# Fitting an antibody to a RelE/ParE family toxin

A protein surface that mixes charged and hydrocarbon side chains poses a chemical problem: a binder must cover the nonpolar parts without stranding the charges away from water. The site studied here, on a bacterial type II toxin-antitoxin system toxin of the RelE/ParE family, presented such a mixture across its helices and neighbouring strands.

Target sequence: MPYEIILAPEAVEDLRGLRADVRQKVREAIETFLKYEPTKVSKSRIKRLRGMSRPQYRLRVDEIRVFYDVTDETVEILAIVPKLEAETWLAQEGEPDEGSSPSGNSERSI

Starting antibody Fv: VH: EVQLVESGGGLVQPGGSLRLSCAASGFNFDYNYMNWVRQAPGKGLEWVGFIGIKIYSDTTEYSTSVKGRFTISRDNSKNTLYLQMNSLRAEDTAVYYCARDDPLIDTIFWGQGTLVTVSS VL: DIQMTQSPSSLSASVGDRVTITCRASSSVLPRHWYQQKPGKAPKLLIYDTSNLQSGVPSRFSGSGSGTDYTLTISSLQPEDFATYYCQQDVKGRLTFGQGTKLEIK

The two are predicted to dock like this:
């Protein structure tokens, strides 16, 4: 069963800002790897991001990284960024797992 | 099959109000950005505005020609897009199209349109 | 407030002619799309992202361009090609259209 592909507003702008040849490769990779098996982890394509509740996954397309979440029927693409900007994006926009961040009430479980 | 069917057009006086509906079928309405686009008789296409999806707070944007007078809304339980038009002017006379935007393949699927005539 | 400019605004041509329509816009990377519209009908997508032919569109239609200038070409005009053509881009969700090119029988 194919998943519904949703692009966040920022991801839509990321895609539009790519060169046309790169944009087409990204579209093809999303269709090939995310439409049917978005959680199928591999060595070079799909990685589950440890310690992150959002994004859950990353798809590699040459020098581009596609960050996304998966629900029962949807793939939500959050960002499409160059490899060199990927860690910065994760630091600014990523949401760590709840066990990795202290609460506003200052109780640490670690 | 994807279908978009606009309704609610008609004749209205300047300063009046009218609400257009767009019934959607054949795709997952909840996950699709929706647009209104209009075309005055014998003129080109003019974007009116869009509404996003619930996961992104149903964010709306409007062209400057209609901002403050028109409101786009959606009812996902009825697969229906709405355009509330207030303070209508003669220059709002147009065929109004409901349009689905697919940001991945960058295509637009259009409805058939509904005619709004603003005249005394 | 920024619109794309199509050229020409109208054109008379004969069946079998080669026709070229130009669209100029401010952005060098944003995708450019082409639509055909016949009277009383909704627009129909022909070309997306510069040069990709939509499924079911005849191969006599082609798109090209780079930077700010983009073209739609009809290599051998057919009777059903007499219509109005629009270029379009999407800028942060705002659909921006050219003013249209009306193609008429000479």
């Amino acid at each position: 069963m194919p998943y519904e592909i949703i692009l966040a507003p920022e991801a839509v702008e990321d895609l539009r800002g790519l060169r046309a040849d790169v944009r087409q490769k990204v579209r093809e990779a999303i269709e090939t790897f995310l439409k049917y098996e978005p959680t199928k982890v591999s060595k070079s394509r799909i990685k589950r991001l440890r310690g992150m509740s959002r994004p859950q996954y990353r798809l590699r397309v040459d020098e581009i990284r596609v960050f996304y979440d998966v629900t029962d029927e949807t793939v939500e693409i959050l960002a499409i960024v160059p490899k060199l900007e990927a860690e910065t994006w994760l630091a600014q926009e990523g949401e760590p797992d709840e066990g990795s961040s202290p609460s506003g009430n200052s109780e640490r479980s670690i | 099959e994807v279908q978009l069917v606009e309704s609610g057009g008609g004749l209205v006086q300047p300063g009046g109000s009218l609400r257009l509906s767009c019934a959607a079928s054949g795709f997952n309405f909840d996950y699709n950005y929706m647009n209104w686009v209009r075309q005055a008789p014998g003129k080109g296409l003019e974007w009116v505005g869009f509404i996003g999806i619930k996961i992104y707070s149903d964010t709306t944007e409007y062209s400057t020609s209609v901002k403050g007078r028109f409101t786009i809304s959606r009812d996902n339980s009825k697969n229906t897009l709405y355009l509330q038009m207030n303070s209508l002017r003669a220059e709002d006379t147009a065929v109004y199209y409901c349009a689905r935007d697919d940001p991945l393949i960058d295509t637009i699927f259009w409805g058939q349109g509904t005619l709004v005539t603003v005249s005394s | 407030d920024i619109q794309m400019t199509q050229s020409p605004s109208s054109l008379s041509a004969s069946v079998g002619d080669r026709v070229t329509i130009t669209c100029r816009a401010s952005s060098s990377v944003l995708p450019r799309h082409w639509y055909q519209q016949k009277p009383g009908k909704a627009p129909k997508l022909l070309i997306y992202d510069t040069s990709n032919l939509q499924s079911g569109v005849p191969s006599r239609f082609s798109g090209s361009g780079s930077g700010t200038d983009y073209t739609l070409t009809i290599s051998s005009l057919q009777p059903e090609d007499f219509a109005t053509y629009y270029c379009q881009q999407d800028v942060k969700g705002r659909l921006t259209f050219g003013q249209g090119t009306k193609l008429e029988i000479k």

None of these antibodies was made or assayed; all structures and outcomes were computed. Residues are numbered sequentially along each chain, and those of the antibody are labelled heavy-chain or light-chain. Each variant was built from, and compared with, the current lead, initially the starting design.

## The heavy-chain loops beside the strands

The first variant had glutamine in place of heavy-chain Asn28, asparagine in place of heavy-chain Tyr33 and lysine in place of heavy-chain Tyr56. Asn28 had grazed target Glu4 and Tyr33 target Pro9, while Tyr56 had rested on target Ala8 and Pro9 and hydrogen-bonded to Glu76. With these edits, engagement was predicted to be severely impaired. No reliable pose emerged. Tyr56 had the most contact to lose, but the three edits could not be separated.

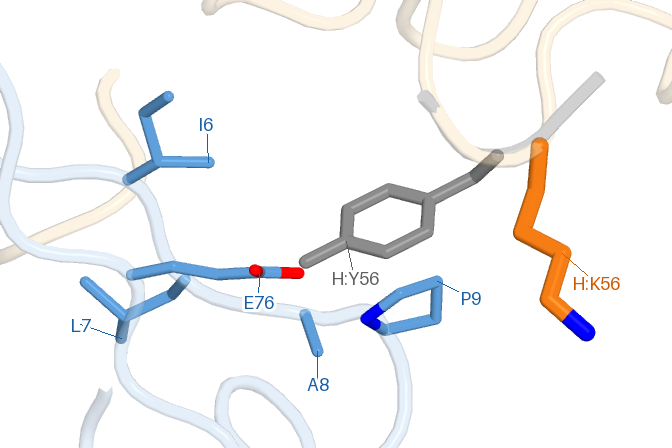
Lysine in place of heavy-chain Tyr56, laid onto the earlier pose near target Ala8, Pro9 and Glu76; close-ups show the old side chain gray, the new orange and the target blue. In every panel, a dashed line is a polar contact in that particular model; the discussion ignores those that don't recur across predictions.

Next came glycine in place of heavy-chain Asn28, the residue at the fringe of target Glu4. This variant was a weaker binder in the prediction. Glycine still brushed Glu4 and heavy-chain Ile53 gained contact with target Ile6, but the light chain lost contacts with target Arg16 and Arg23. A more flexible loop may have let the whole antibody shift.

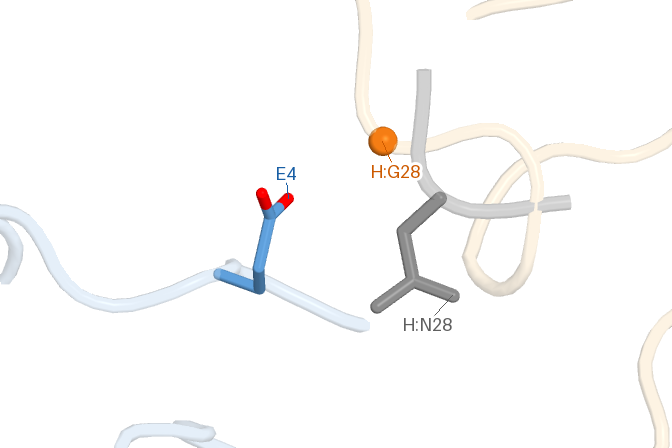
Glycine in place of heavy-chain Asn28, with target Glu4.

## The loops around the arginines

Serine was put in place of light-chain Asp49, which had formed salt bridges with target Arg23 and Arg27. Predicted affinity fell sharply, and the complex could not be placed with confidence. A neutral hydroxyl was presumably a poor substitute for a carboxylate serving two positive charges.

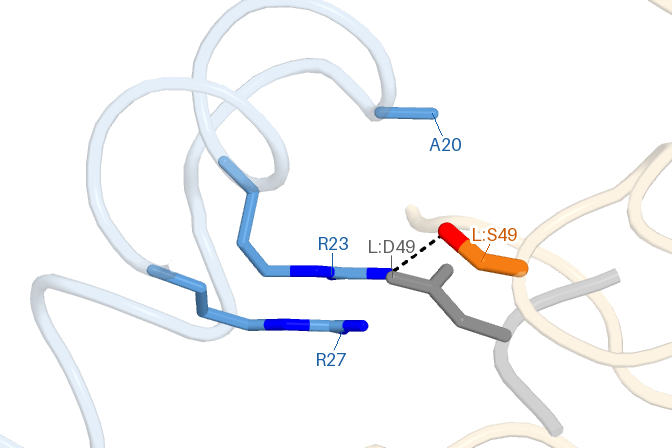
Serine in place of light-chain Asp49, with target Ala20, Arg23 and Arg27.

Another variant had asparagine in place of heavy-chain Leu104, which had nestled against target Leu7, Arg27 and Ile30, with a backbone hydrogen bond to Arg27. Modelled engagement was greatly impaired, and no dependable pose remained. Although similar in size to leucine, asparagine carries an amide, which would probably give up water here without finding good replacement partners.

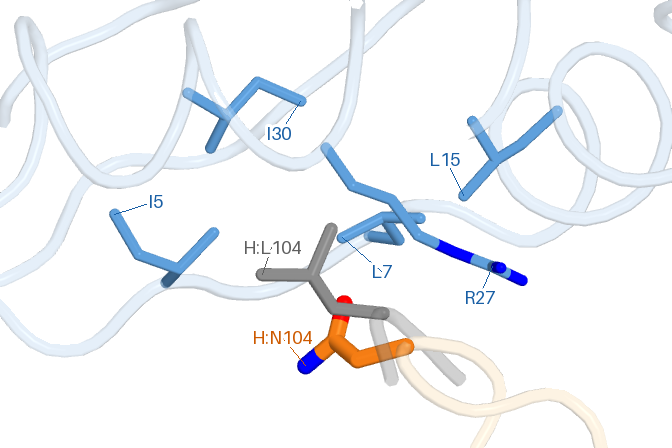
Asparagine in place of heavy-chain Leu104, with target Leu7, Arg27 and Ile30.

Glutamate was then tried in place of light-chain Pro31, whose ring had lain against target Arg16 and Arg23. The result was expected to be a far weaker binder. Its position on the target was unresolved, despite the apparent match of charges. Proline restricts the backbone, and that restraint may have helped shape the loop.

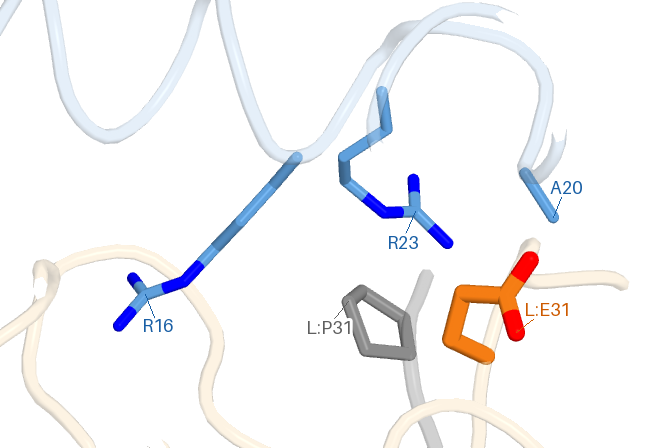
Glutamate in place of light-chain Pro31, laid onto the earlier pose near target Arg16 and Arg23.

Aspartate in place of light-chain Pro31 put a shorter acid between the same two arginines. Computed affinity dropped steeply. The aspartate only skimmed them, and although the heavy chain gained contacts with target Ile5 and Arg27, heavy-chain Asp106 lost its salt bridge to target Arg16. Both acids suggested that the compact ring mattered more than an opposite charge.

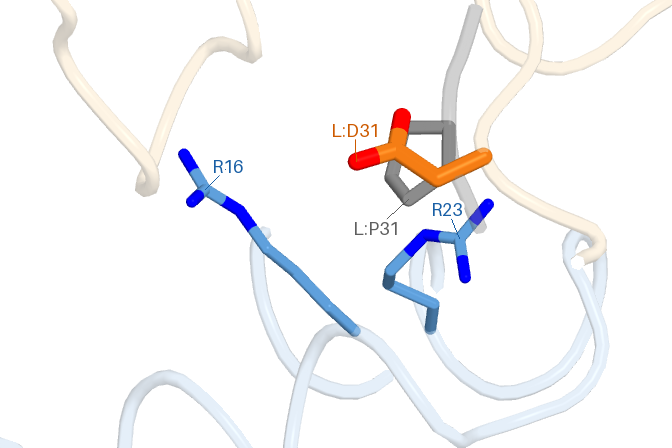
Aspartate in place of light-chain Pro31, with target Arg16 and Arg23.

## The tyrosines and the neighbours of target Arg16

One variant combined phenylalanine in place of heavy-chain Tyr56, proline in place of heavy-chain Asp101 and glycine in place of light-chain Lys92. The tyrosine had hydrogen-bonded to target Glu76; the other two had lightly touched target Arg16, and the lysine also Glu13. Engagement was predicted to be impaired. Phenylalanine covered target Ile6 through Pro9 but could not donate the hydrogen bond, the other two positions lost steady contact, and heavy-chain Asp106 switched from target Arg16 to Arg27. Any of these changes might have contributed.

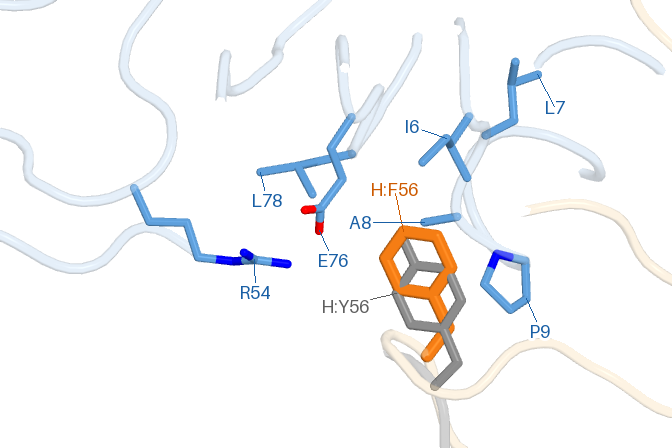
Phenylalanine in place of heavy-chain Tyr56, with target Ile6 through Pro9 and Glu76.

Histidine was placed at heavy-chain position 33, where tyrosine had just reached target Pro9. The variant was modelled as about equally effective and was not retained. Histidine made no steady contact, so the original touch had probably contributed little.

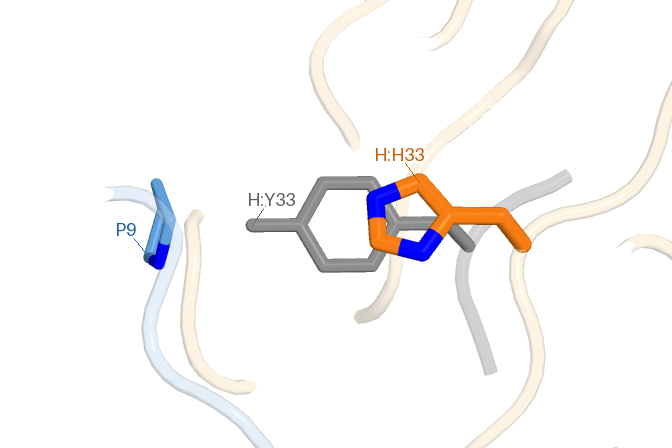
Histidine in place of heavy-chain Tyr33, with target Pro9.

Serine in place of light-chain Asp90 changed a residue that had pressed against target Arg16 and formed a salt bridge with it. Predicted affinity increased, and this variant became the current lead. Serine only grazed the arginine, so new contacts did not explain the gain. Since heavy-chain Asp106 already paired with Arg16, a second carboxylate may have cost more to remove from water than it repaid.

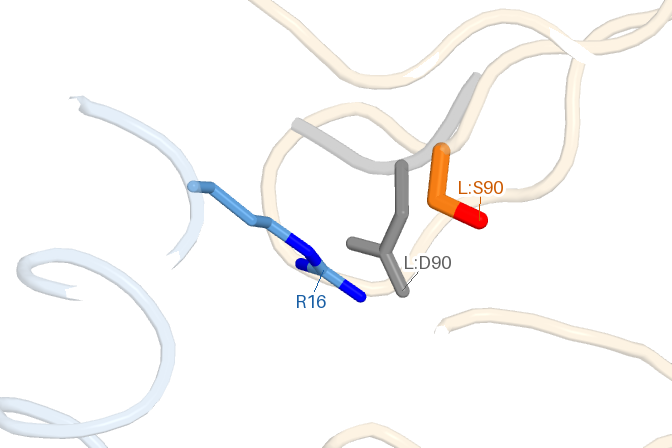
Serine in place of light-chain Asp90, with target Arg16.

The next variant had tryptophan in place of heavy-chain Tyr31, arginine in place of heavy-chain Tyr56 and leucine in place of light-chain Pro31. Tyr31 had covered target Glu4, Ile6 and Thr74, and the proline had met Arg16 and Arg23. In this lead, Tyr56 lay along target Ile6 through Pro9, hydrogen-bonding to Glu76 and the Ala8 backbone. Computed engagement was badly impaired, with no credible pose. Three fitted side chains had changed together, so none could be singled out.

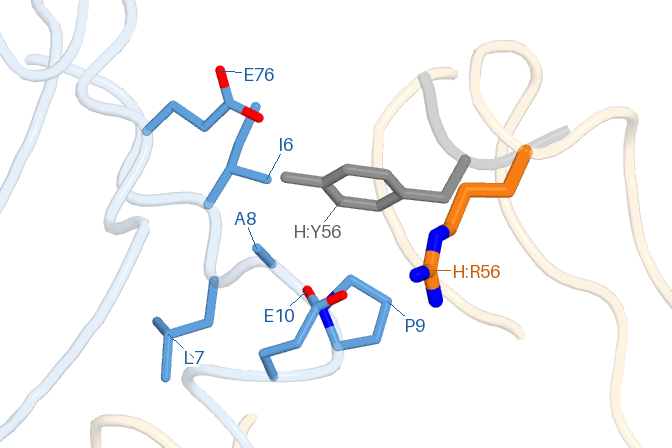
Arginine in place of heavy-chain Tyr56, laid onto the earlier pose near target Ile6 through Pro9 and Glu76.

Phenylalanine in place of heavy-chain Tyr31 was combined with arginine in place of light-chain Pro31 and asparagine in place of light-chain Ser90. The old residues had met, respectively, the target's strands, its Arg16 and Arg23, and the edge of Arg16. This was predicted to be a much weaker binder. Asparagine hydrogen-bonded to Arg16, but phenylalanine lost Thr74, and the new arginine crowded both target arginines. Repulsion plausibly added to the cost of losing proline, though neither effect was isolated.

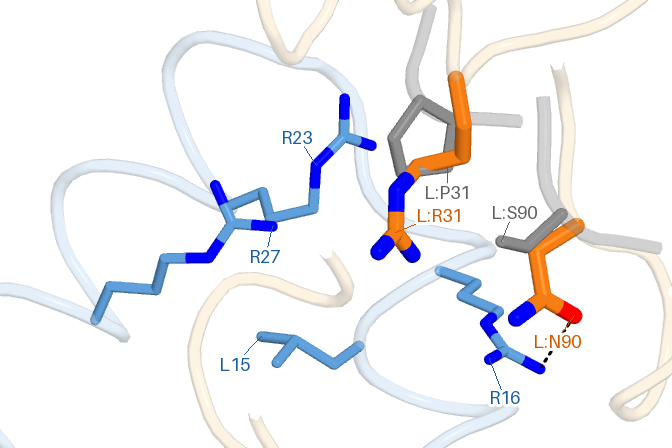
Arginine in place of light-chain Pro31 and asparagine in place of light-chain Ser90, with target Arg16 and Arg23.

Methionine in place of heavy-chain Tyr56 changed only the residue spanning target Ile6 through Pro9 and Glu76. Expected affinity decreased greatly. Methionine found no steady contact, although heavy-chain Asn28 settled against target Glu4. Hydrophobicity alone seemed unable to replace a flat ring tipped with a hydrogen-bond donor.

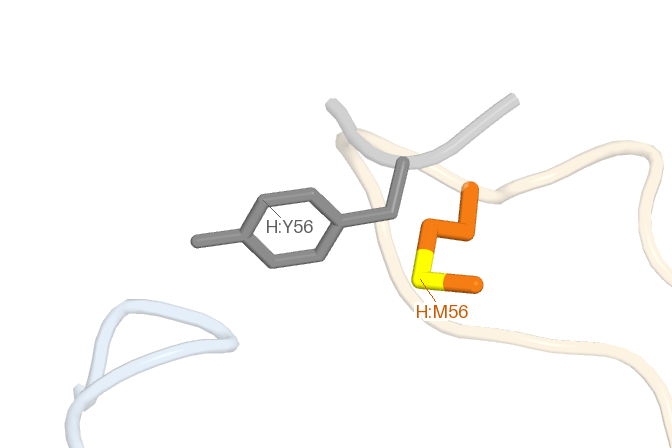
Methionine in place of heavy-chain Tyr56, with the old binder laid onto the new pose and no target residue near enough to draw.

## The helical face and its margins

Lysine was put in place of light-chain Val29, which had rested on target Gly17 and made a backbone hydrogen bond to Arg23. Engagement was predicted to be enhanced, and the variant became the current lead. Lysine made only glancing contacts with target Arg16, Gly17, Leu18 and Arg23. Heavy-chain Asp106 moved from target Arg16 to Arg27, heavy-chain Leu104 left Ile30, and heavy-chain Asn28 gained contact with Glu4. These rearrangements offered no clear explanation.

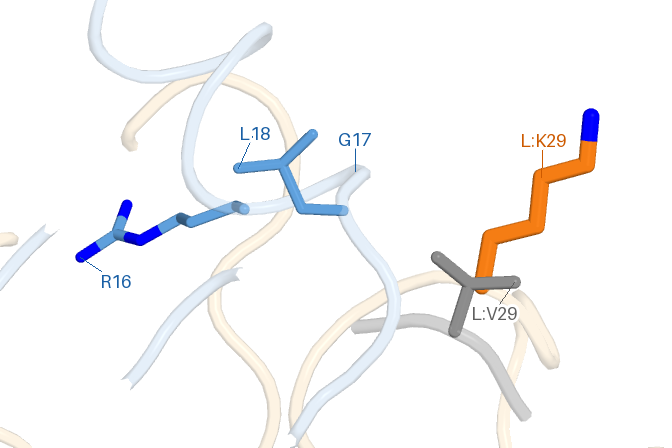
Lysine in place of light-chain Val29, with target Arg16, Gly17 and Leu18.

A further variant had tyrosine in place of heavy-chain Leu104, glutamine in place of heavy-chain Asp106 and glutamate in place of light-chain Pro31. The leucine had been lying on target Ile5 and Leu7, the aspartate pairing with Arg27, and the proline touching Arg16 and Arg23. The combination was modelled as a far weaker binder. Tyrosine reached Leu7, Arg27 and Ile30 and hydrogen-bonded to Glu31, but glutamine made no salt bridge and glutamate lost Arg23. Because the glutamate edit had already fared badly alone, the tyrosine could not be judged.

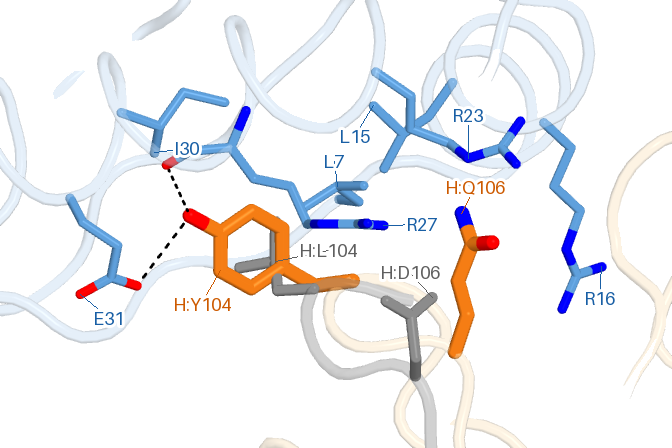
Tyrosine in place of heavy-chain Leu104 and glutamine in place of heavy-chain Asp106, with target Leu7, Arg16, Arg27, Ile30 and Glu31.

Threonine was tried in place of heavy-chain Pro103, which had touched target Val12 and made a backbone hydrogen bond to Arg27. Predicted affinity decreased. Threonine kept Val12 but lost the bond, while heavy-chain Leu104 traded target Ile5 for Ile30 and heavy-chain Asp106 returned to Arg16. The loop may have lost a hold on Arg27 without gaining another.

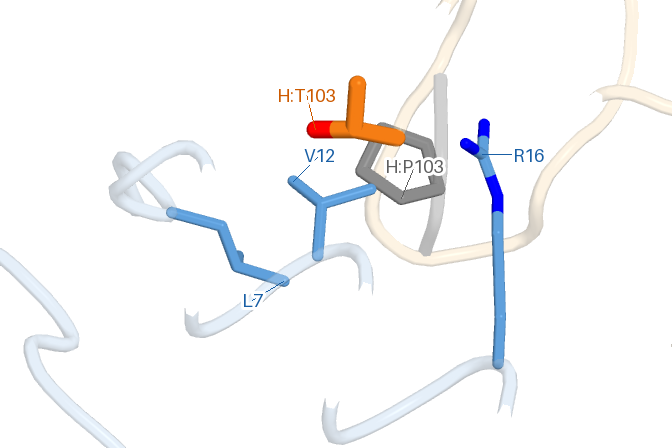
Threonine in place of heavy-chain Pro103, with target Leu7, Val12 and Arg16.

Arginine in place of heavy-chain Tyr33 came together with threonine in place of light-chain Lys29 and valine in place of light-chain Ser90. All three old residues had made light contacts, the tyrosine with target Pro9 and the others around Arg16. Computed engagement was impaired. Threonine's backbone bonded to target Arg23 and valine lay against Arg16, but the new arginine also approached Arg16, which lost its salt bridge to heavy-chain Asp101 while regaining Asp106. Like-charge repulsion was one possible cause.

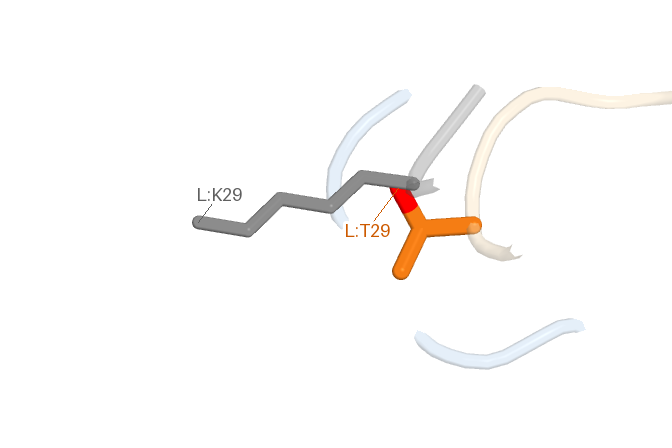
Threonine in place of light-chain Lys29, with no target residue near enough to draw.

Another variant had glycine in place of heavy-chain Ser57, threonine in place of heavy-chain Pro103 and tyrosine in place of heavy-chain Ile105. Only the proline had held steady contacts, with target Val12 and Arg27. This was predicted to be a stronger binder and became the current lead. Tyr105 lay against target Arg27, bonded to it through the backbone and hydrogen-bonded to Glu31. Glycine made no steady contact, and Thr103, Leu104 and Asp106 behaved as with the threonine edit alone. Tyr105 may have replaced the lost hold on Arg27, although its contribution was never isolated.

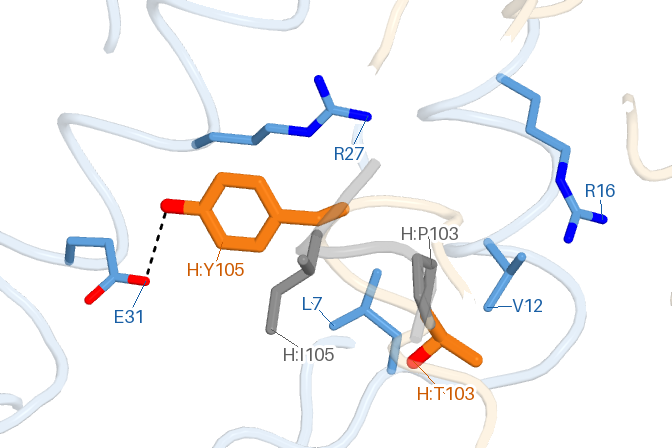
Threonine in place of heavy-chain Pro103 and tyrosine in place of heavy-chain Ile105, with target Val12, Arg27 and Glu31.

Leucine was put in place of heavy-chain Ile55, which had brushed target Glu76. Expected affinity stayed about level, and the edit was not retained. Leucine sat more closely against Glu76, but hydrocarbon probably had little to gain beside a carboxylate.

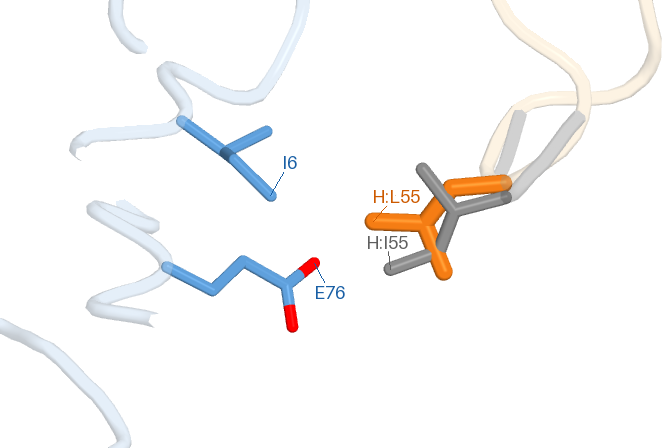
Leucine in place of heavy-chain Ile55, with target Ile6 and Glu76.

## The assembled interface

The best design carried heavy-chain Gly57, Thr103 and Tyr105 with light-chain Lys29 and Ser90. It was predicted to bind far better than the starting antibody, with a confidently modelled interface.

Final sequence: VH: EVQLVESGGGLVQPGGSLRLSCAASGFNFDYNYMNWVRQAPGKGLEWVGFIGIKIYGDTTEYSTSVKGRFTISRDNSKNTLYLQMNSLRAEDTAVYYCARDDTLYDTIFWGQGTLVTVSS VL: DIQMTQSPSSLSASVGDRVTITCRASSSKLPRHWYQQKPGKAPKLLIYDTSNLQSGVPSRFSGSGSGTDYTLTISSLQPEDFATYYCQQSVKGRLTFGQGTKLEIK

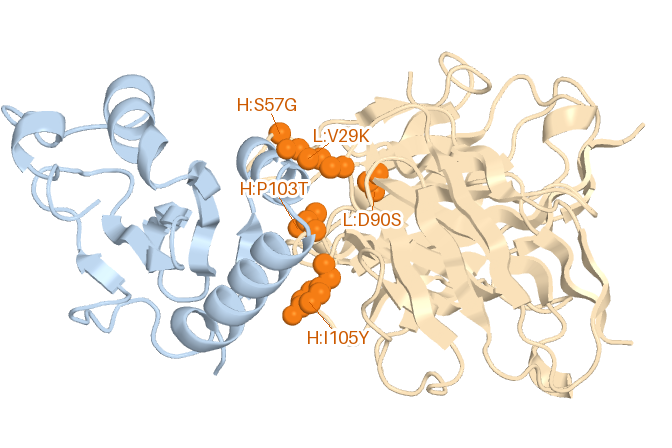
The whole final complex, with the target pale blue, the antibody pale orange and side chains that differ from the start as orange spheres.

On the strand side, the predictions favored tyrosine at heavy-chain 56, covering target Ala8 and Pro9 and bonding to Glu76. Heavy-chain Tyr31 remained over target Glu4, Ile6 and Thr74, though it was never edited alone. At the centre, they favored nonpolar leucine at heavy-chain 104 against target Leu7 and Ile30. The neighbouring Tyr105, reaching target Arg27 and Glu31, was supported only in combination.

Around the arginines, the predictions favored selective placement of charge: light-chain Asp49 for target Arg23 and Arg27, and small, neutral serine at light-chain 90 beside Arg16, which paired with heavy-chain Asp106 in the best design. They also favored proline at light-chain 31 and, for unclear reasons, lysine at light-chain 29. They weighed against an acid in place of that proline, an amide at heavy-chain 104, glycine at heavy-chain 28, loss of the Tyr56 ring and, less certainly, an added arginine facing target Arg16.